# Reshaping a nanobody against type II secretion system protein D

The target is type II secretion system protein D of Escherichia coli, which forms the outer-membrane channel of a protein export machine. The sequence used here may represent just one domain.

Target sequence: MVTKVVPVRNVSVRELAPILRQMIDSAGSGNVVNYDPSNVIMLTGRASVVERLTEVIQRVDHAGIAPKR

The site lies on the target's N-terminal strand, the neighbouring strands and loops, and an adjacent helix. The binder is a 126-residue nanobody.

Starting sequence: QVQLQESGGGLVMTGGSLRLSCAVSGRTSSVYAVAWFRQAPGKEREFVSGMLWDYPLTYSADSVKDRFTISRDKTKNTVYLQMNSLKPEDTAVYYCAAISKPKPFYINIPSDYDYWGQGTQVTVSS

The predicted pose of the binder on its target:
């Protein structure tokens, strides 16, 4: 189990929340997505899941828009 | 460059308390996060508690989260670890470590940290 801190610079956690919630629901038990008014997301879980979530967060943040479904 | 110096370690009885300090110097404005790790003899270095420098976000290992509290004083450029209800298994060398860039990082993985202190010994006796 690892815990990753992911800063978000160009978009708000509000824009990311629906996407992250959907991904958490499909990832199964033992995974936690936690975000903070400091515009930082904390991810706890298996490293492979945490890395996939990080990639999504960073992609959205770099583009400045929420990804399409 | 960031430099870290731990202090406050020592010998304490089971059930006792200690407060560790980590003095941060150098380019302190570039510090993003600070954490405490510990290493007991013959064991791997393990995460204890960490926090962001500019935000009130903290995270602690499950084994210590109800007994240890991380904090900092930005006016003194110092990070603290308040350790209460100490147990013999808390015996270790305690290190502070820092990350200088706002980037994704594993708060509980030692190899993600850029700067390290020299360590301070904490010994908890029965």
């Amino acid at each position: 189990m690892v815990t990753k801190v992911v800063p978000v610079r160009n978009v708000s956690v509000r824009e990311l929340a629906p996407i992250l919630r959907q991904m958490i629901d499909s990832a199964g038990s033992g995974n936690v997505v936690n975000y903070d008014p400091s515009n930082v997301i904390m991810l706890t879980g298996r490293a492979s899941v945490v890395e996939r979530l990080t990639e999504v967060i960073q992609r959205v943040d770099h583009a400045g828009i929420a990804p399409k479904r | 460059q960031v430099q870290l110096q731990e202090s406050g370690g020592g010998l304490v009885m089971t059930g006792g308390s200690l407060r560790l300090s980590c003095a941060v110097s150098g380019r302190t404005s570039s510090v993003y996060a600070v954490a405490w790790f510990r290493q007991a003899p013959g064991k791997e270095r393990e995460f204890v508690s960490g926090m962001l420098w500019d935000y009130p976000l903290t995270y602690s290992a499950d084994s210590v989260k109800d007994r240890f509290t991380i904090s900092r004083d930005k006016t003194k450029n110092t990070v603290y670890l308040q350790m209460n209800s100490l147990k013999p298994e808390d015996t270790a060398v305690y290190y502070c470590a820092a990350i200088s860039k706002p980037k994704p990082f594993y708060i509980n993985i030692p190899s993600d940290y850029d700067y390290w202190g020299q360590g301070t010994q904490v010994t908890v006796s029965s």

Residues are numbered sequentially along each chain, not by an antibody scheme. All structures and outcomes are computed predictions, judged at the interface, and none is measured. Each variant is compared with the parent, meaning the best design so far, and every swap is in the binder.

## CDR3 along the target's first strand

In which direction does Y106V shift predicted affinity? Tyr106, in CDR3, packs against the target's Val2, Lys4 and Val50 and hydrogen-bonds to its Glu51.

Result: Downward; affinity likely drops. Valine keeps only the Lys4 contact. It is probably too short to span the gap from strand to helix, and it has no hydroxyl to offer Glu51.

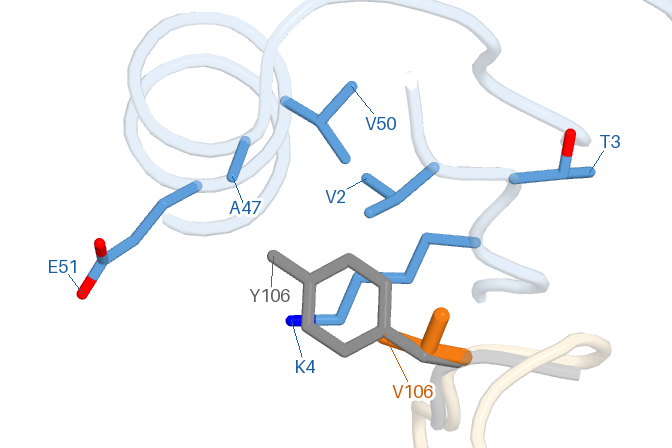
Y106V near the target's Val2, Lys4, Val50 and Glu51, with the old side chain gray, the new one orange and target residues blue. These views use one predicted model apiece and draw its polar contacts as dashes; only those that persist from model to model count as bonds in the text.

Does L57E/K103G/Y106F raise, lower or preserve binding? Leu57, in CDR2, rests on the target's Val40, Lys103 grazes its Val5 and Pro7, and Tyr106 bonds to its Glu51.

Result: It lowers predicted binding, and no reliable bound structure emerges. Phenylalanine cannot make the Glu51 bond, glutamate puts a charge beside a hydrophobic residue, and glycine may loosen the loop. Any of these could contribute.

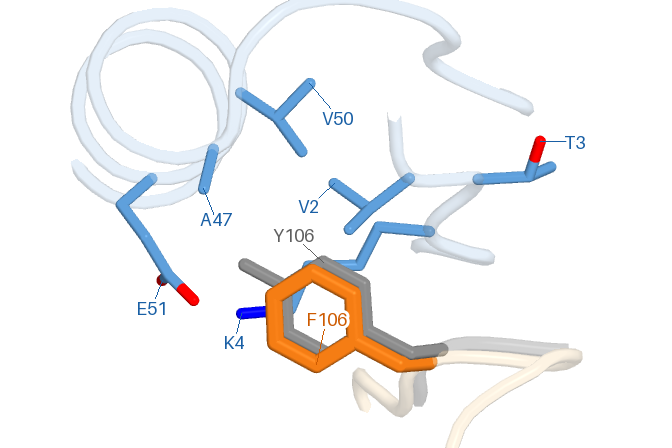
Y106F with the target's Val2, Lys4, Val50 and Glu51.

How would you characterise L57V/F105I/Y106A? Alongside the contacts of Leu57 and Tyr106, Phe105 packs on the target's Val5 and pairs with it backbone to backbone.

Result: Very unfavourable; predicted binding suffers greatly, and the placement is uncertain. Three contacting side chains shrink at once, which plausibly removes too much packing surface.

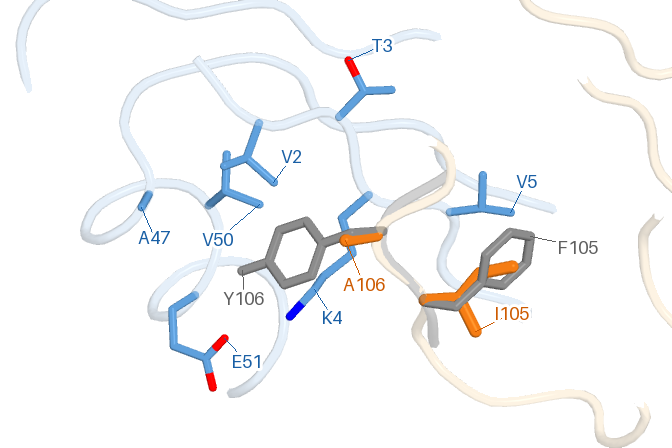
Y106A and F105I with the target's Val2, Lys4, Val5 and Glu51.

## Beside the target's Pro7 and Ser38

Is binding better after P104M? The binder's Pro104 lies against the target's Val6 and Pro7.

Result: Not better; predicted binding is about the same, and the parent stays. Methionine keeps Val6, gives up Pro7 and reaches the target's Lys4, Thr54 and Gln58. Its extra reach may be offset by the loss of proline's rigidity.

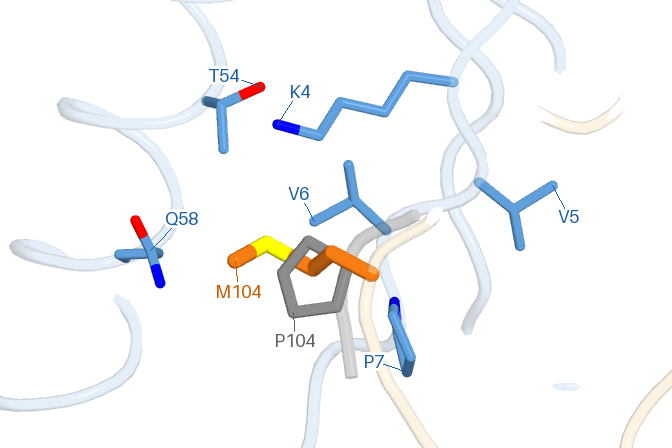
P104M among the target's Lys4, Val6, Pro7, Thr54 and Gln58.

Which way does Y55P move affinity? Tyr55, in CDR2, packs against the target's Ser38.

Result: Neither way; affinity is likely about unchanged, and the swap is not kept. Proline also touches Ser38, which suggests that this contact does not need a large aromatic ring.

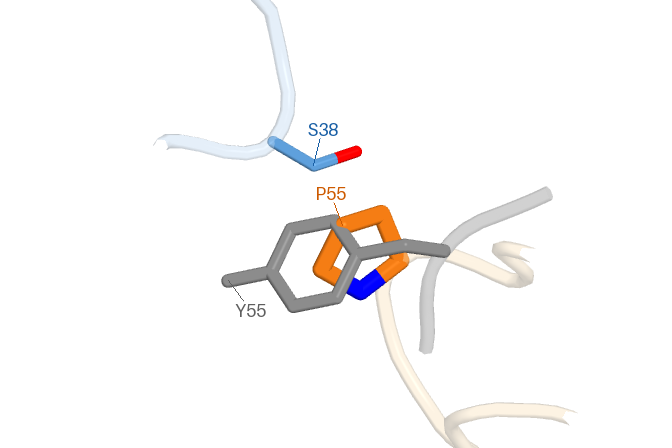
Y55P beside the target's Ser38.

## The CDR3 strand and its CDR2 neighbours

Does L57Y/Y106V strengthen, weaken or preserve binding? Leu57 contacts the target's Val40, while Tyr106 links the target's first strand to its helix.

Result: It weakens predicted binding and leaves the docking unresolved. Y106V is already unfavourable alone, and a larger ring at position 57 evidently does not rescue it.

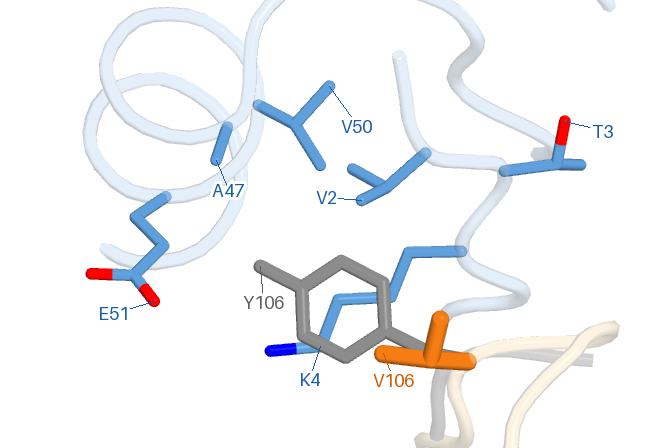
Y106V with the target's Val2, Lys4, Val50 and Glu51.

What is the effect of Y55H/P104R/Y106W? Tyr55 touches the target's Ser38, Pro104 its Val6 and Pro7, and Tyr106 its Val2, Lys4, Val50 and Glu51.

Result: Strongly unfavourable in the prediction, with no trustworthy complex. Tryptophan is bulkier than tyrosine and lacks its hydroxyl, while arginine may sit poorly near the target's Lys4. The three effects cannot be separated.

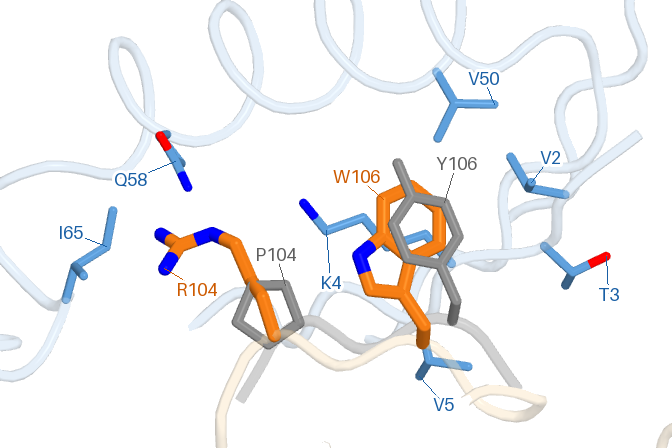
P104R and Y106W with the target's Val2, Lys4, Val5, Val50 and Gln58.

Is binding better after F105L/N108E? Phe105 pairs with the target's Val5. Asn108 packs on the target's Val2 and hydrogen-bonds to the backbone of its Thr3.

Result: No, it is predicted to be worse, and the binder finds no clear position. Leucine lacks the flat ring, and glutamate cannot donate a hydrogen bond as asparagine can. Either might unsettle the paired strands.

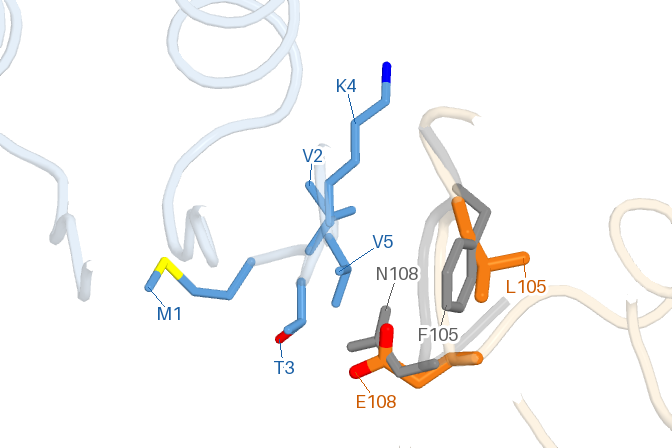
F105L and N108E along the target's Met1 to Val5.

Where does F105M alone send affinity? Phe105 meets the target's Val5 through both packing and backbone hydrogen bonding.

Result: Sharply downward; affinity likely drops a long way, and no dependable pose remains. Methionine is hydrophobic and has the same backbone groups, so the ring's shape and stiffness seem to matter.

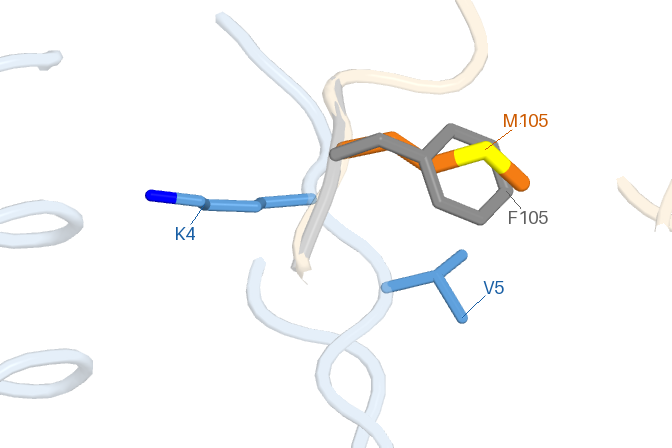
F105M beside the target's Lys4 and Val5.

Does Y55F/K103V/F105L raise, lower or preserve binding? Tyr55 meets the target's Ser38, Lys103 brushes its Val5 and Pro7, and Phe105 lies on its Val5.

Result: It lowers predicted binding, without a convincing bound arrangement. Loss of the Phe105 ring is a reasonable suspect given F105M, though leucine is not tested alone.

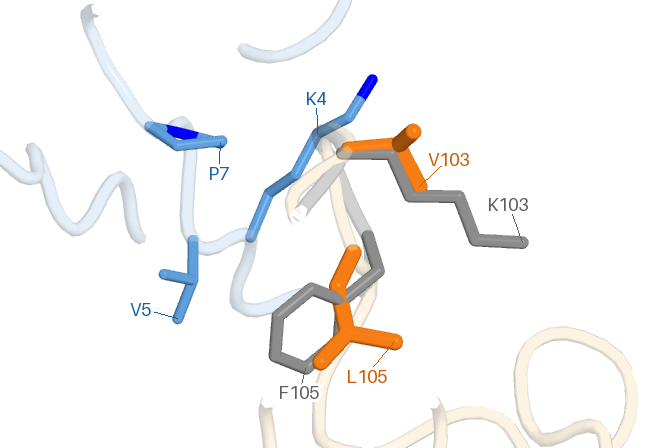
F105L and K103V with the target's Lys4, Val5 and Pro7.

## The loops around the target's Val5 and Pro7

How would you describe the effect of Y32F/P102R? Tyr32, in CDR1, only skims the target's Pro7 and Val40. Pro102, in CDR3, makes slight contact with the target's Pro7 and Arg9.

Result: Favourable; predicted binding improves, and this variant becomes the parent. Both new side chains pack on Pro7, although Leu57 loses the target's Val40 and Tyr106 loses its Val50. Shedding a hydroxyl may let the ring settle on this nonpolar patch, and arginine's long stem may cover more of it. Neither swap can be credited separately.

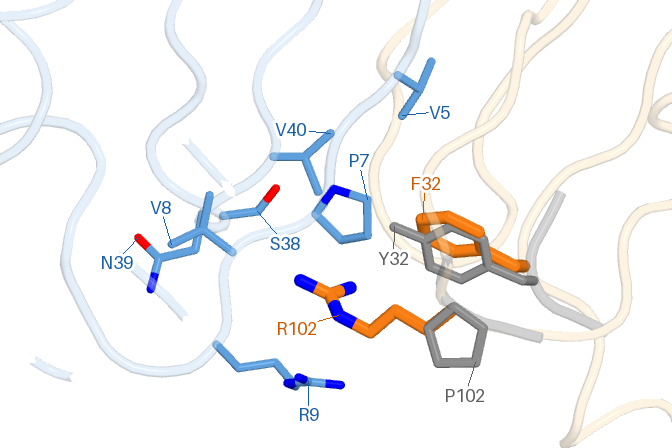
P102R and Y32F around the target's Val5, Pro7, Arg9, Ser38 and Val40.

Is binding better after D54N/F105I? Asp54, in CDR2, has no lasting contact with the target, while Phe105 still pairs with the target's Val5.

Result: No, predicted binding is worse. Asn54 makes no steady contact either, and Ile105 keeps both the backbone bond and the packing with Val5. The contacts alone do not explain the drop.

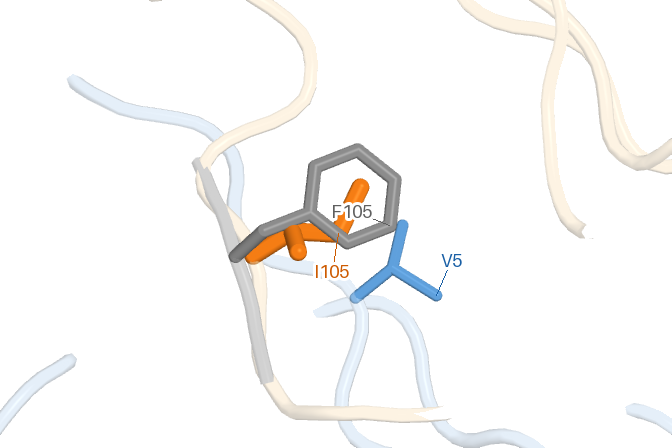
F105I beside the target's Val5.

In which direction does Y59K/R102N/Y106W shift affinity? Tyr59, in CDR2, hydrogen-bonds to the target's Thr3 and packs on its Thr3 and Met42. Arg102 covers the target's Pro7, and Tyr106 retains its contacts with Val2, Lys4 and Glu51.

Result: Far downward in the prediction, with the binding mode left uncertain. Three contact points change together, so the cause is unclear, though both variants containing Trp106 fare very poorly.

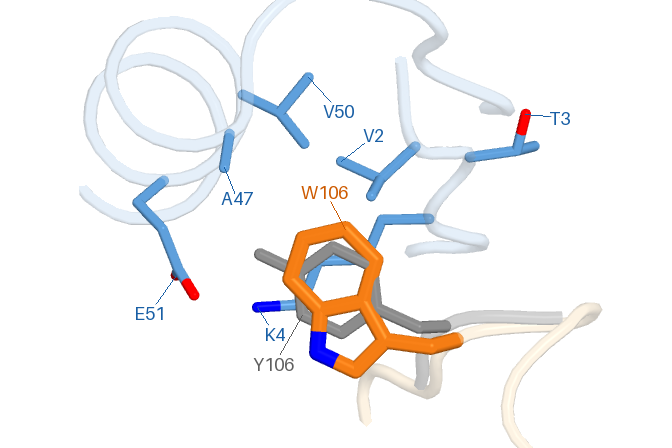
Y106W with the target's Val2, Lys4, Val50 and Glu51.

Does F105I on its own raise, lower or preserve binding? The parent's Phe105 is backbone-paired with the target's Val5 and packed against it.

Result: It lowers predicted binding greatly, and no credible complex forms. As with methionine, an aliphatic side chain seems a poor substitute for the ring. Why the loss is smaller alongside D54N is unexplained.

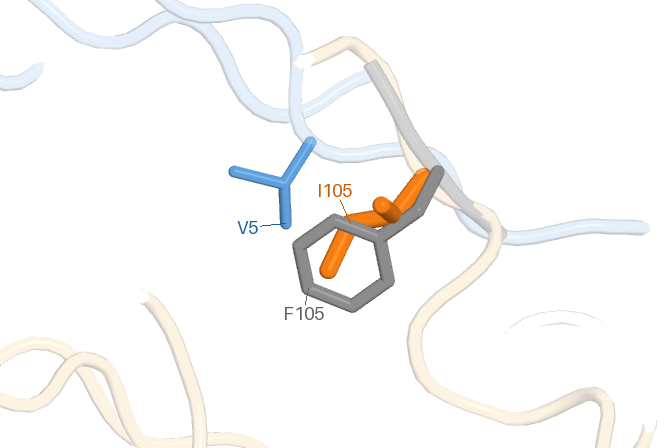
F105I next to the target's Val5.

## CDR2 and the target's Asp36 to Ser38 loop

What does P56R do to binding? Pro56, in CDR2, has no consistent contact with the target.

Result: It is favourable; predicted binding improves, and Arg56 joins the parent. The arginine only grazes the target's Pro37 and Ser38, but the binder's Asp54 gains a hydrogen bond to Ser38. Removing proline may free CDR2 to fit this loop, and a positive charge may suit the target's nearby Asp36.

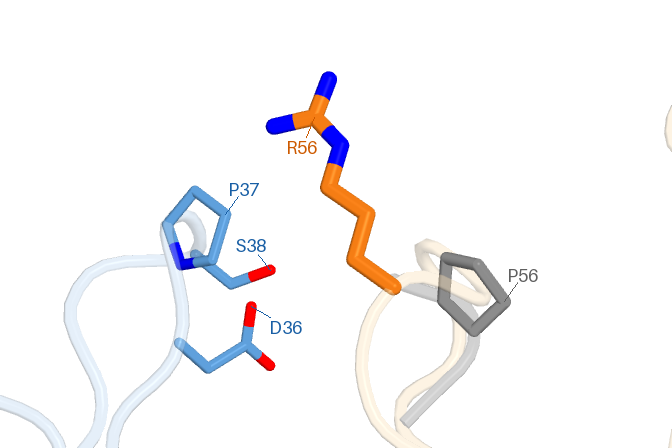
P56R near the target's Asp36, Pro37 and Ser38.

Is binding better after Y55G/I107L/I109K? In this parent, Tyr55 no longer touches the target steadily. Ile107 pairs with the backbone of the target's Thr3 and packs on its Thr3 and Val5, and Ile109 brushes its Val2.

Result: Better, yes, as predicted, and all three swaps are kept. Leu107 preserves the old contacts, Lys109 makes no steady ones, and Gly55 lightly touches the target's Asp36 and Ser38. Elsewhere, Phe32 gains packing on Val5, Leu52 packs on Asp36, and the Arg56 backbone bonds to Asp36. Asp54 loses its Ser38 bond, and Tyr59 loses its Thr3 bond and Met42 contact. Glycine may let CDR2 settle differently, but no variant isolates that effect.

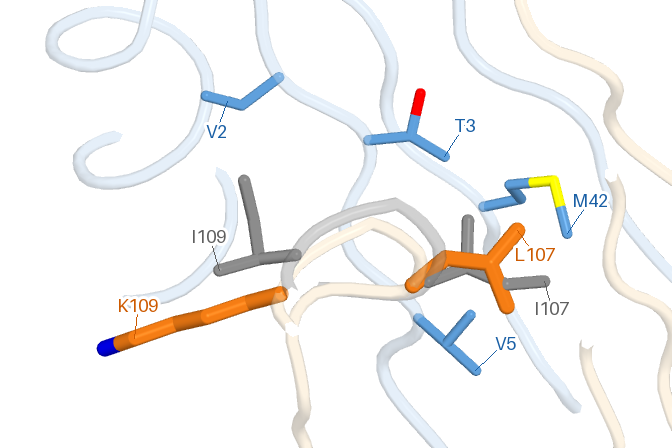
I107L and I109K with the target's Val2, Thr3, Val5 and Met42.

## The complete interface

The best design carries Y32F/Y55G/P56R/P102R/I107L/I109K. It is predicted to bind far better than the starting nanobody, and its modelled interface is moderately confident.

Final sequence: QVQLQESGGGLVMTGGSLRLSCAVSGRTSSVFAVAWFRQAPGKEREFVSGMLWDGRLTYSADSVKDRFTISRDKTKNTVYLQMNSLKPEDTAVYYCAAISKRKPFYLNKPSDYDYWGQGTQVTVSS

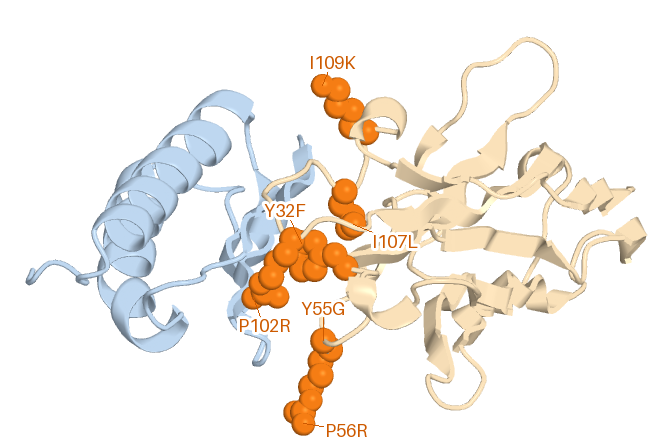
The final complex, with the target pale blue, the binder pale orange and side chains that differ from the start as orange spheres.

## What this target wants from a binder

The predictions favor a CDR3 that pairs with the target's first strand, through backbone bonds from binder position 105 to Val5 and from 107 to Thr3. Position 105 prefers phenylalanine. Position 106 prefers tyrosine, which packs on the target's Val2 and Lys4 and bonds to its Glu51. Isoleucine and leucine make the same contacts at 107.

Around the target's Pro7, the models favor nonpolar packing from Phe32, Pro104 and Arg102, with that arginine also bonding to the backbone of the target's Ser38 and Asn39. Methionine is tolerated at 104.

In CDR2, they favor arginine over proline at 56, while 55 needs no large side chain. The final design binds the target's Asp36 through the backbone of Arg56 and Leu57. Leu52 packs on the target's Asp36 and Val40, Leu57 on its Asn34 to Asp36 and Met42, and Tyr59 on its Thr3 and Thr44.

Above all, the predictions argue against replacing Phe105 or Tyr106. Every variant that changes either is expected to bind worse, although only F105M, F105I and Y106V show this in isolation.